# Substitutions in a nanobody directed at a nucleotidyltransferase domain

The surface covered by this binder comprised helical stretches near the beginning of the target chain and a leucine-rich loop at its end. The target was a nucleotidyltransferase domain-containing protein from Actinomycetota, and the binder was a nanobody (VHH) of 114 residues. Every structure and binding outcome described here was computed, not measured.

Target sequence: MAPLTQLVLMSFGPPLVIAEEFEEIKGLEGLFIFGSWAARQSGQSGPSPRDIDVLVVGVVDRDTAYDAAIQSERRLGREVNVTIRTSQQWTNANDAFSMQVKESPQLKLL

Starting nanobody: QVQLQESGGGLVQAGGSLRLSCAASGSDISDMLAGWYRQAPGKQREFVAISYQGEGVAAGSVKGRFTISRDNAKNTVYLQMNSLEPEDTAVYYCNVQNFNAAYWGQGTQVTVSA

Predicted structure:
Amino acid sequence: MAPLTQLVLMSFGPPLVIAEEFEEIKGLEGLFIFGSWAARQSGQSGPSPRDIDVLVVGVVDRDTAYDAAIQSERRLGREVNVTIRTSQQWTNANDAFSMQVKESPQLKLL
Amino acid sequence: QVQLQESGGGLVQAGGSLRLSCAASGSDISDMLAGWYRQAPGKQREFVAISYQGEGVAAGSVKGRFTISRDNAKNTVYLQMNSLEPEDTAVYYCNVQNFNAAYWGQGTQVTVSA
């Protein structure tokens, strides 16, 4: 029989689950999936990713964003890693992380 | 290249309904994430609903009132908007994307009068 985790994944998939858990966070200005999971979904070859990388853009409460990631992990059965940037940091690409993400496969959820 | 054309916007009284359509041309969008976003005057664009792999999620503020759907045979995305409120007044934008590209429509105005 299929485990409950597989049924949930078939119903929502990572993009929808993440969007649902994060959408009401105050100060949220953008939400993206990036990293190796996004790269595999874009057709780039490589190892199967164990986690899903999420970028939160905005002036958000860190604990609230972390709690949304935990709820996403419970629903998806995969680790969800959150990185937070302000819109200024993201727009200006002030660090290597922001530059690398802008040059890589990504999906803007919100 | 994907071109998106929104339609179905207009003026409606509070409590009314509208159905927005987003017809895509150029390429099939059935495997893409589809979404509706809105922007009211003086506010930032906000998420309304997305659909992926046969399922959809709506923002908490419109959950139960708005439903995203698709007809892949017509290469078209819909937003059914029920129980409309003046606060729903905005320009509504259709979006489709995958991890390599994103496409936006030009927007359609929805105005809800008291």
């Amino acid at each position: 029989m299929a485990p409950l985790t597989q049924l949930v994944l078939m119903s929502f998939g990572p993009p929808l689950v993440i969007a649902e858990e994060f959408e009401e966070i105050k100060g949220l200005e953008g939400l993206f999936i990036f990293g190796s999971w996004a790269a595999r979904q874009s057709g780039q070859s490589g190892p199967s990713p164990r986690d899903i990388d999420v970028l939160v853009v905005g002036v958000v409460d860190r604990d609230t964003a972390y709690d949304a990631a935990i709820q996403s992990e419970r629903r998806l059965g995969r680790e969800v890693n959150v990185t937070i940037r302000t819109s200024q940091q993201w727009t200006n690409a002030n660090d290597a992380f922001s530059m690398q993400v802008k040059e890589s496969p990504q999906l803007k959820l919100l | 290249q994907v071109q998106l054309q929104e339609s179905g916007g207009g003026l409606v009284q509070a409590g009314g309904s509208l159905r927005l359509s987003c017809a895509a041309s150029g390429s099939d969008i059935s495997d893409m994430l589809a979404g509706w976003y809105r922007q009211a005057p003086g506010k930032q664009r906000e998420f309304v609903a997305i659909s992926y792999q046969g399922e959809g999620v709506a923002a908490g503020s419109v959950k139960g009132r708005f439903t995203i759907s698709r007809d892949n045979a017509k290469n078209t995305v819909y937003l059914q908007m029920n129980s409309l409120e003046p606060e729903d007044t905005a320009v509504y934008y259709c979006n489709v994307q995958n991890f390599n590209a994103a496409y936006w429509g030009q927007g359609t105005q929805v105005t809800v009068s008291a």

Numbering runs sequentially along each chain rather than following an antibody scheme. In the starting model, CDR2 of the binder covered a helix: I50, Y52 and E55 gathered around target L16, and V57 lay against target E20. In CDR3, F99 sat among target I33, W37, A38, Q41, S42, Q106 and L107, flanked by Q97 and N100. Binder L33 and F47 rested on target L107 and L110, respectively.

Each design was built from and compared with the template, meaning the best design up to that point. The starting nanobody was the first template.

Design 1. This design combined Y52F with F99I, and the pair was predicted to impair binding. Binder Y52 had lain against target P15 and L16, and F99 had reached from target W37 to L107. The variant could not be placed reliably on the target, and neither substitution could be blamed separately. The template was kept.

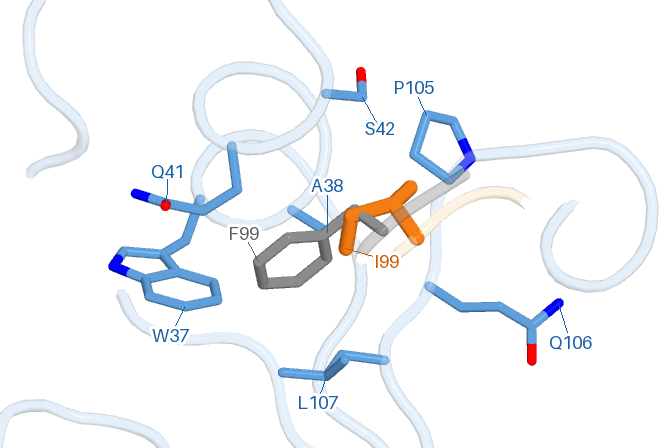
Binder substitution F99I, with the old side chain in gray, the new one in orange, and target residues including W37, A38 and L107 in blue. Throughout, dashed lines are the polar contacts of just the one model drawn; the text counts only contacts that most of the models share.

Design 2. With L33V, predicted binding deteriorated relative to the template. This CDR1 leucine had touched target L107. Valine is shorter and may not have reached that partner, although the model was too uncertain to show this. Leucine was retained.

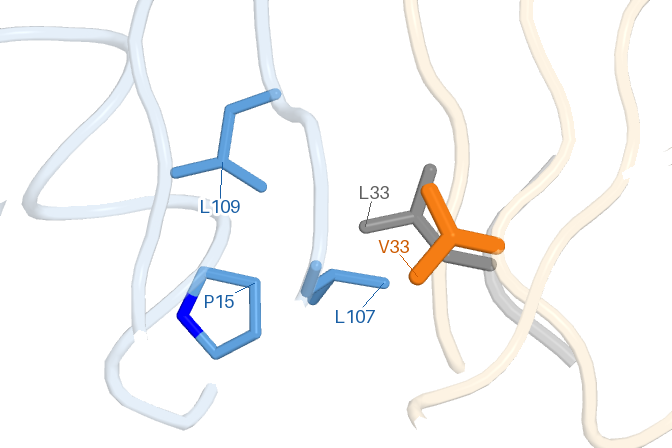
Binder L33V beside target P15, L107 and L109.

Design 3. After Y52V, the modeled interaction was essentially undisturbed. The CDR2 valine kept the tyrosine's contact with target L16 but lost target P15, and binder I50 also parted from L16. An aromatic ring therefore seemed dispensable here, but without a gain the template stood.

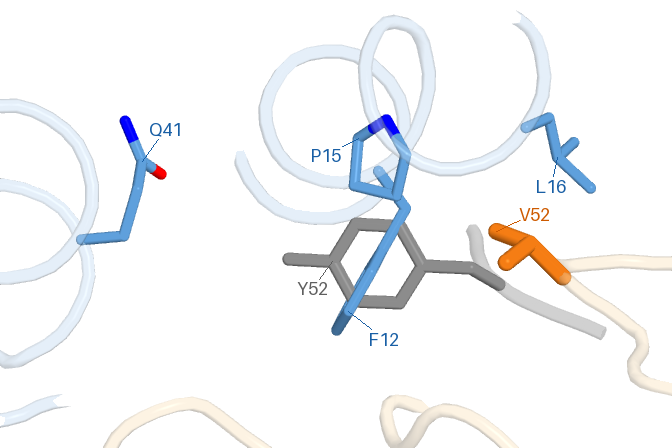
Binder Y52V with target F12, P15, L16 and Q41.

Design 4. The prediction for Y52K, in short, was weaker binding. No dependable arrangement replaced the tyrosine's packing against target P15 and L16. Since valine had been tolerated, the likely difficulty was a charge beside these nonpolar residues. The substitution was dropped.

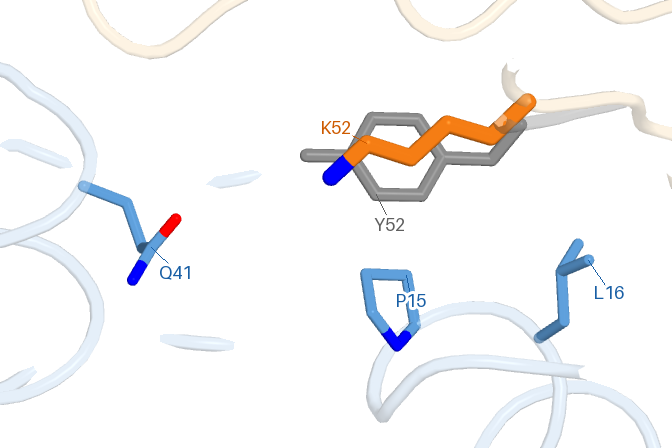
Binder Y52K laid onto the template's pose, near target P15, L16 and Q41.

Design 5. The binder bearing F99L underperformed the template in the prediction and was set aside. Leucine preserved the hydrophobic character of the ring that had nestled among target A38, Q41, S42 and their neighbors, yet its own contacts were unresolved. Hydrophobicity alone was apparently insufficient.

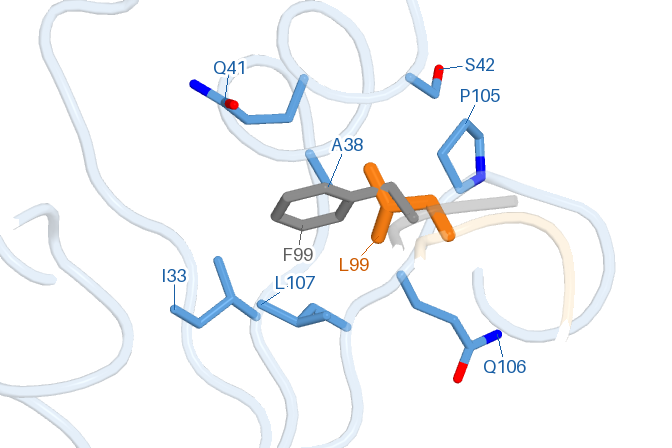
Binder F99L among target residues including I33, A38, Q41 and L107.

Design 6. The substitution modeled here was F99K, and it appeared to impair binding severely. No reliable complex emerged. In the phenylalanine's place, near target A38 and L107, lysine would probably have had to shed water without an acidic partner to compensate. The template was unchanged.

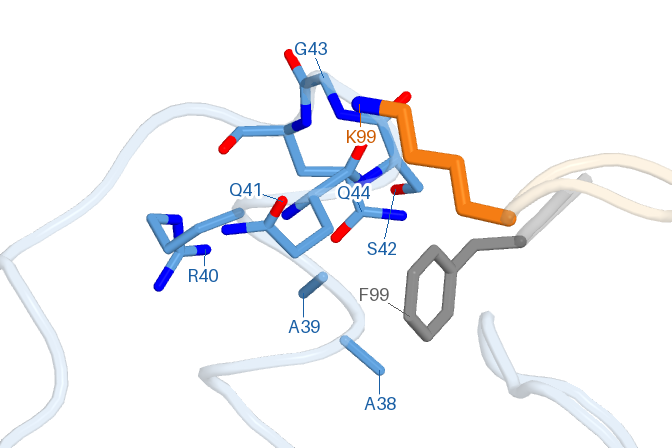
Binder F99K laid onto the template's pose, near target A38, R40, Q41 and S42.

Design 7. With Y52T and F99D, predicted binding deteriorated sharply, and both were discarded. The side chains facing target L16 and A38 changed together, leaving the binder's position uncertain. Burying aspartate may have been costly, as suspected for lysine, but the threonine's share was unknown.

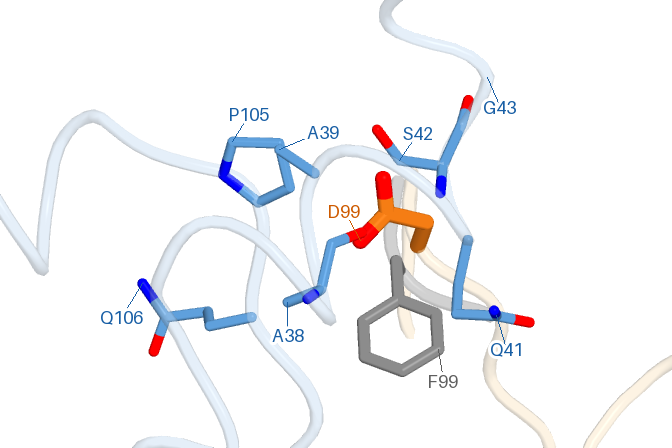
Binder F99D laid onto the template's pose, near target A38, Q41, S42 and Q106.

Design 8. Owing to F99V, the modeled interaction was reinforced. Valine gave up target I33 and W37, kept A38, Q41, S42, Q106 and L107, and added P105 and a hydrogen bond between its backbone and that of Q106. Binder Y52 gained a hydrogen bond to target Q41, while binder V57 left target E20 and binder N100 lost its bond to the target S42 backbone. Because leucine had fared worse, valine's compact shape may have been what let CDR3 settle favorably. This design became the template.

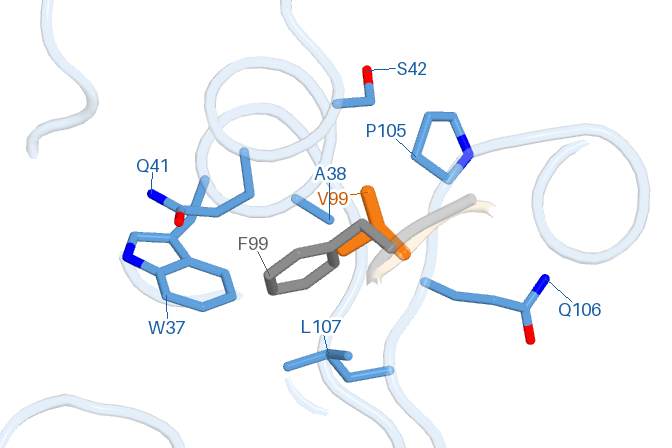
Binder F99V among target residues including A38, Q41, P105 and Q106.

Design 9. For S51H, N98F and N100L together, the forecast was much weaker binding. The original residues had only grazed the target: S51 at target L16, N98 at target Q106 and L107, and N100 at target S42. Bulkier replacements may have disturbed the binder's loops, but there was no trustworthy structure to identify a cause. None was kept.

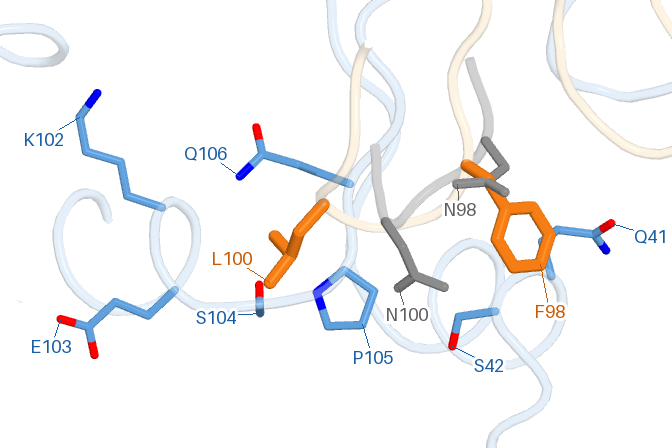
Binder N100L and N98F near target residues including S42, P105 and Q106.

Design 10. The binder bearing G56W, V57R and A59R was predicted to underperform the template. In CDR2, R57 exchanged valine's packing on target F12 and L16 for salt bridges to target E20 and E23. Binder W56 merely brushed target L16, and binder R59 found no stable partner. Meanwhile, binder K63 lost its salt bridge to target E20, and binder F47 left target E23. The new charge pairs apparently did not repay these losses, and the template was retained.

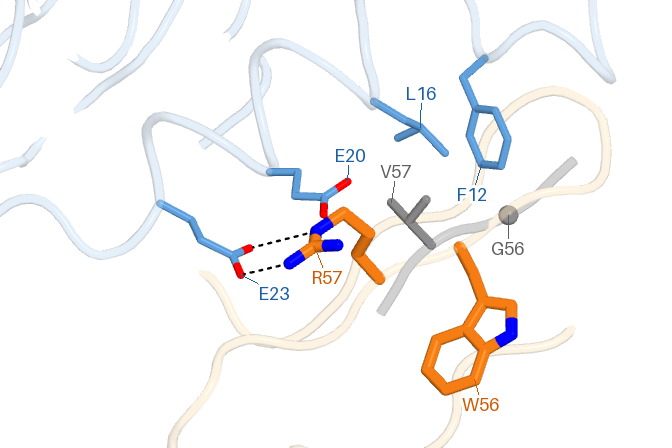
Binder V57R and G56W with target F12, L16, E20 and E23.

Design 11. The substitution modeled in this case was Q97R, and it appeared to enhance binding. Like glutamine, the CDR3 arginine lay against target L107 and K108 and hydrogen-bonded to the K108 backbone, although it brought two positive charges close together. Binder V57 regained target E20, but binder Y37 and V99 lost hydrogen bonds to the target backbone. These contacts did not readily explain the gain. R97 joined V99 in the template.

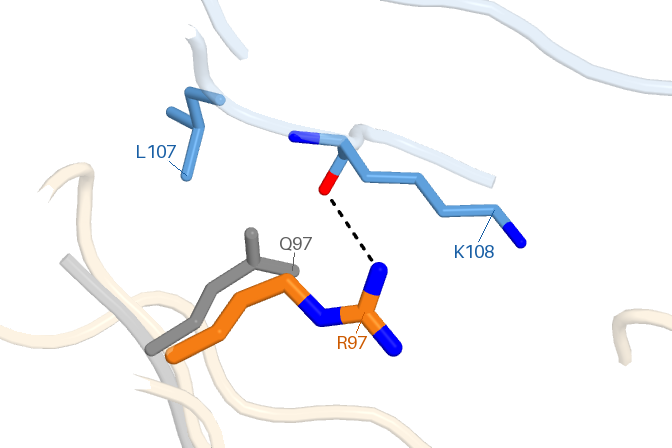
Binder Q97R beside target L107 and K108.

Design 12. With Q53F, predicted binding fell far below that of the template. This CDR2 glutamine had made no lasting target contact, and the variant had no well-defined placement, so the contacts offered no explanation. The template stayed as it was.

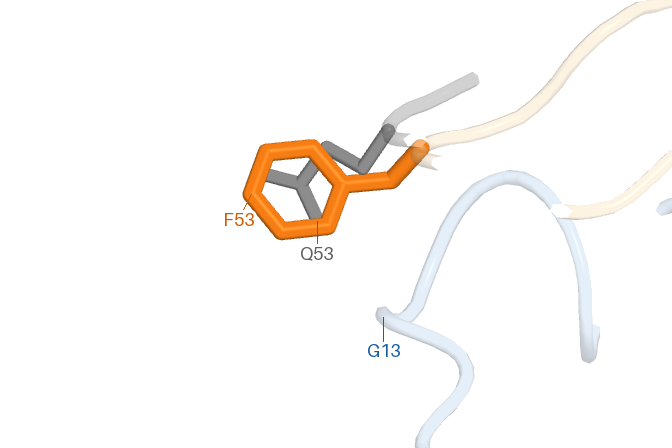
Binder Q53F laid onto the template's pose, near target G13.

Design 13. Through Q53F, E55Q and G56S together, the computed interaction was strengthened. Binder F53 and Y52 now both packed against target F12. Where E55 had leaned on target F12 and L16, Q55 hydrogen-bonded to the F12 backbone and kept L16; S56, like glycine, only skimmed L16. Binder G60 and R97 lost hydrogen bonds to target E23 and K108, respectively. Since Q53F alone had fared badly, its effect evidently depended on one or both neighbors. All three were carried forward.

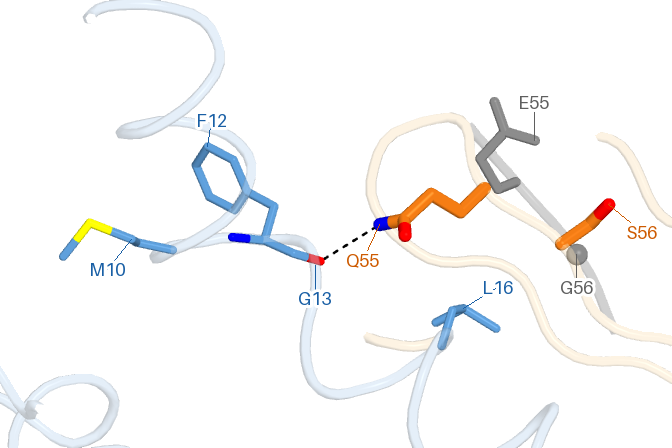
Binder E55Q and G56S with target M10, F12, G13 and L16.

Design 14. The prediction for Q55I, in brief, was far weaker binding. An isoleucine side chain cannot supply glutamine's hydrogen bond to the target F12 backbone. Glutamate had also served here, suggesting a broader preference for a long polar residue, though the variant's contacts could not be established. Glutamine was retained.

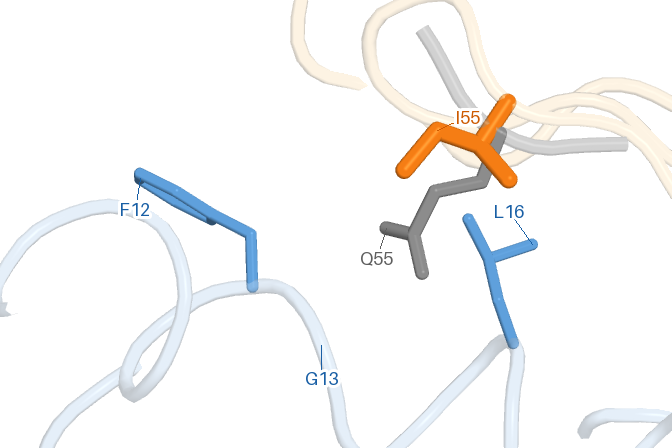
Binder Q55I beside target F12, G13 and L16.

Design 15. The binder bearing N98D greatly underperformed the template in the model and was discarded. Aspartate, like asparagine, scarcely met target Q106 and L107. The losses lay elsewhere: binder Y37 left target L110, and binder Q55 lost its bond to target F12. The substitution may have altered CDR3 and thereby shifted the whole binder.

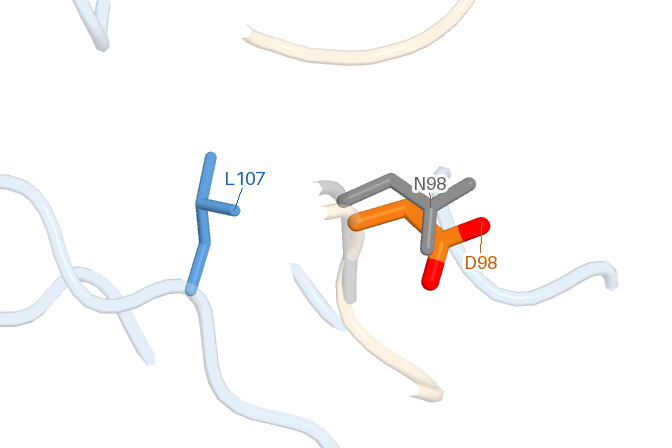
Binder N98D next to target L107.

Design 16. This design paired S56D with N98Q and was predicted to impair binding severely. Both positions stayed marginal, near target L16 and target Q106 and L107, respectively. Binder V99 gained target P105, and binder N100 hydrogen-bonded to target Q106. However, the Y37 and Q55 losses seen with N98D recurred, and binder R97 left target L107. That resemblance cast suspicion on position 98 without clearing S56D. Neither was adopted.

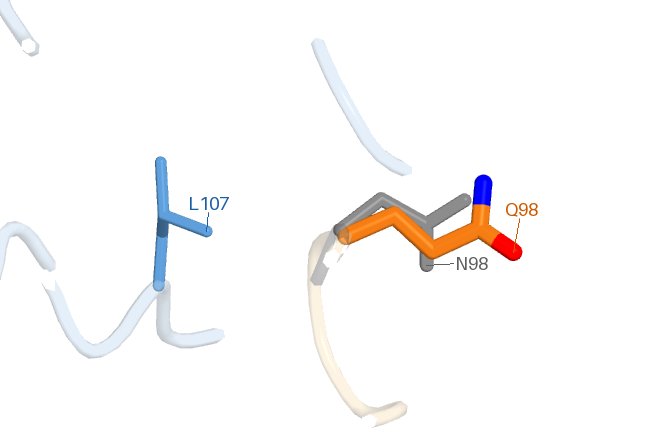
Binder N98Q next to target L107.

Design 17. With S56Q and A102D, predicted binding improved over the template. Position 56 still only brushed target L16, and position 102 in CDR3 had no steady target partner before or after. Binder R97, however, recovered its hydrogen bond to the target K108 backbone, and its charge no longer lay close to that lysine's. The aspartate may have helped orient the arginine, but the substitutions were not tested separately. Both entered the template.

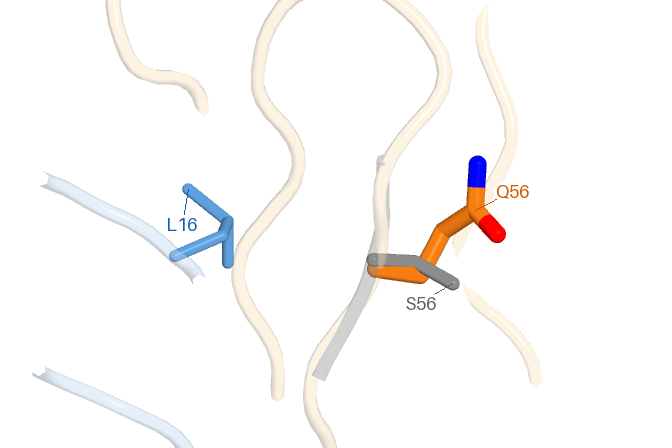
Binder S56Q beside target L16.

Design 18. As a result of L33P and I50L, the modeled interaction was badly undermined. Binder L33 had by now come to rest on target L109, and I50 on target L16; the variant gave no credible complex. Proline may have strained the backbone, or leucine may have fitted less well. Both were rejected.

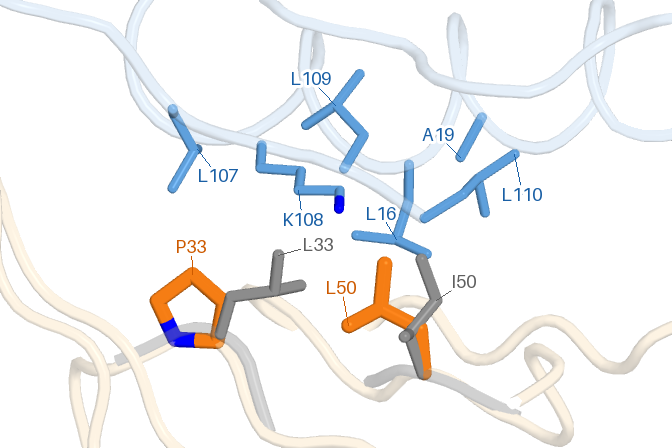
Binder I50L and L33P laid onto the template's pose, near target L16, A19, L107 and L109.

The best design overall was design 17, which differed from the start by Q53F, E55Q, G56Q, Q97R, F99V and A102D. It was predicted to bind far better than the starting nanobody, and its interface was modeled with confidence.

Final nanobody: QVQLQESGGGLVQAGGSLRLSCAASGSDISDMLAGWYRQAPGKQREFVAISYFGQQVAAGSVKGRFTISRDNAKNTVYLQMNSLEPEDTAVYYCNVRNVNADYWGQGTQVTVSA

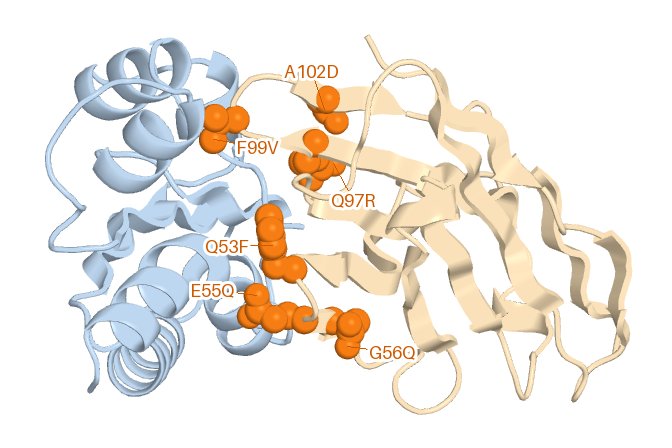
The final complex, with the target in pale blue, the binder in pale orange, and side chains that differ from the start as orange spheres.

Taken together, the predictions favored a largely nonpolar cover for target F12, P15 and L16, supplied by binder I50, Y52, F53 and V57, with polar Q55 bonding to the target backbone. Position 52 accepted tyrosine or valine, whereas F53 was favored only in the company of changes at 55 and 56. Along the target's terminal loop, binder L33 met L109, and binder Y37 and F47 met L110. Arginine was preferred to glutamine at binder position 97, against target L107 and K108, and framework K63 paired with target E23. At binder position 99, between target A38, Q41, S42 and L107, compact valine was preferred to phenylalanine or leucine.

The predictions disfavored lysine at binder position 52, charge at 99, valine at 33 and isoleucine at 55. They also favored leaving binder N98 alone: it hardly touched the target, yet every design that replaced it was expected to bind far worse.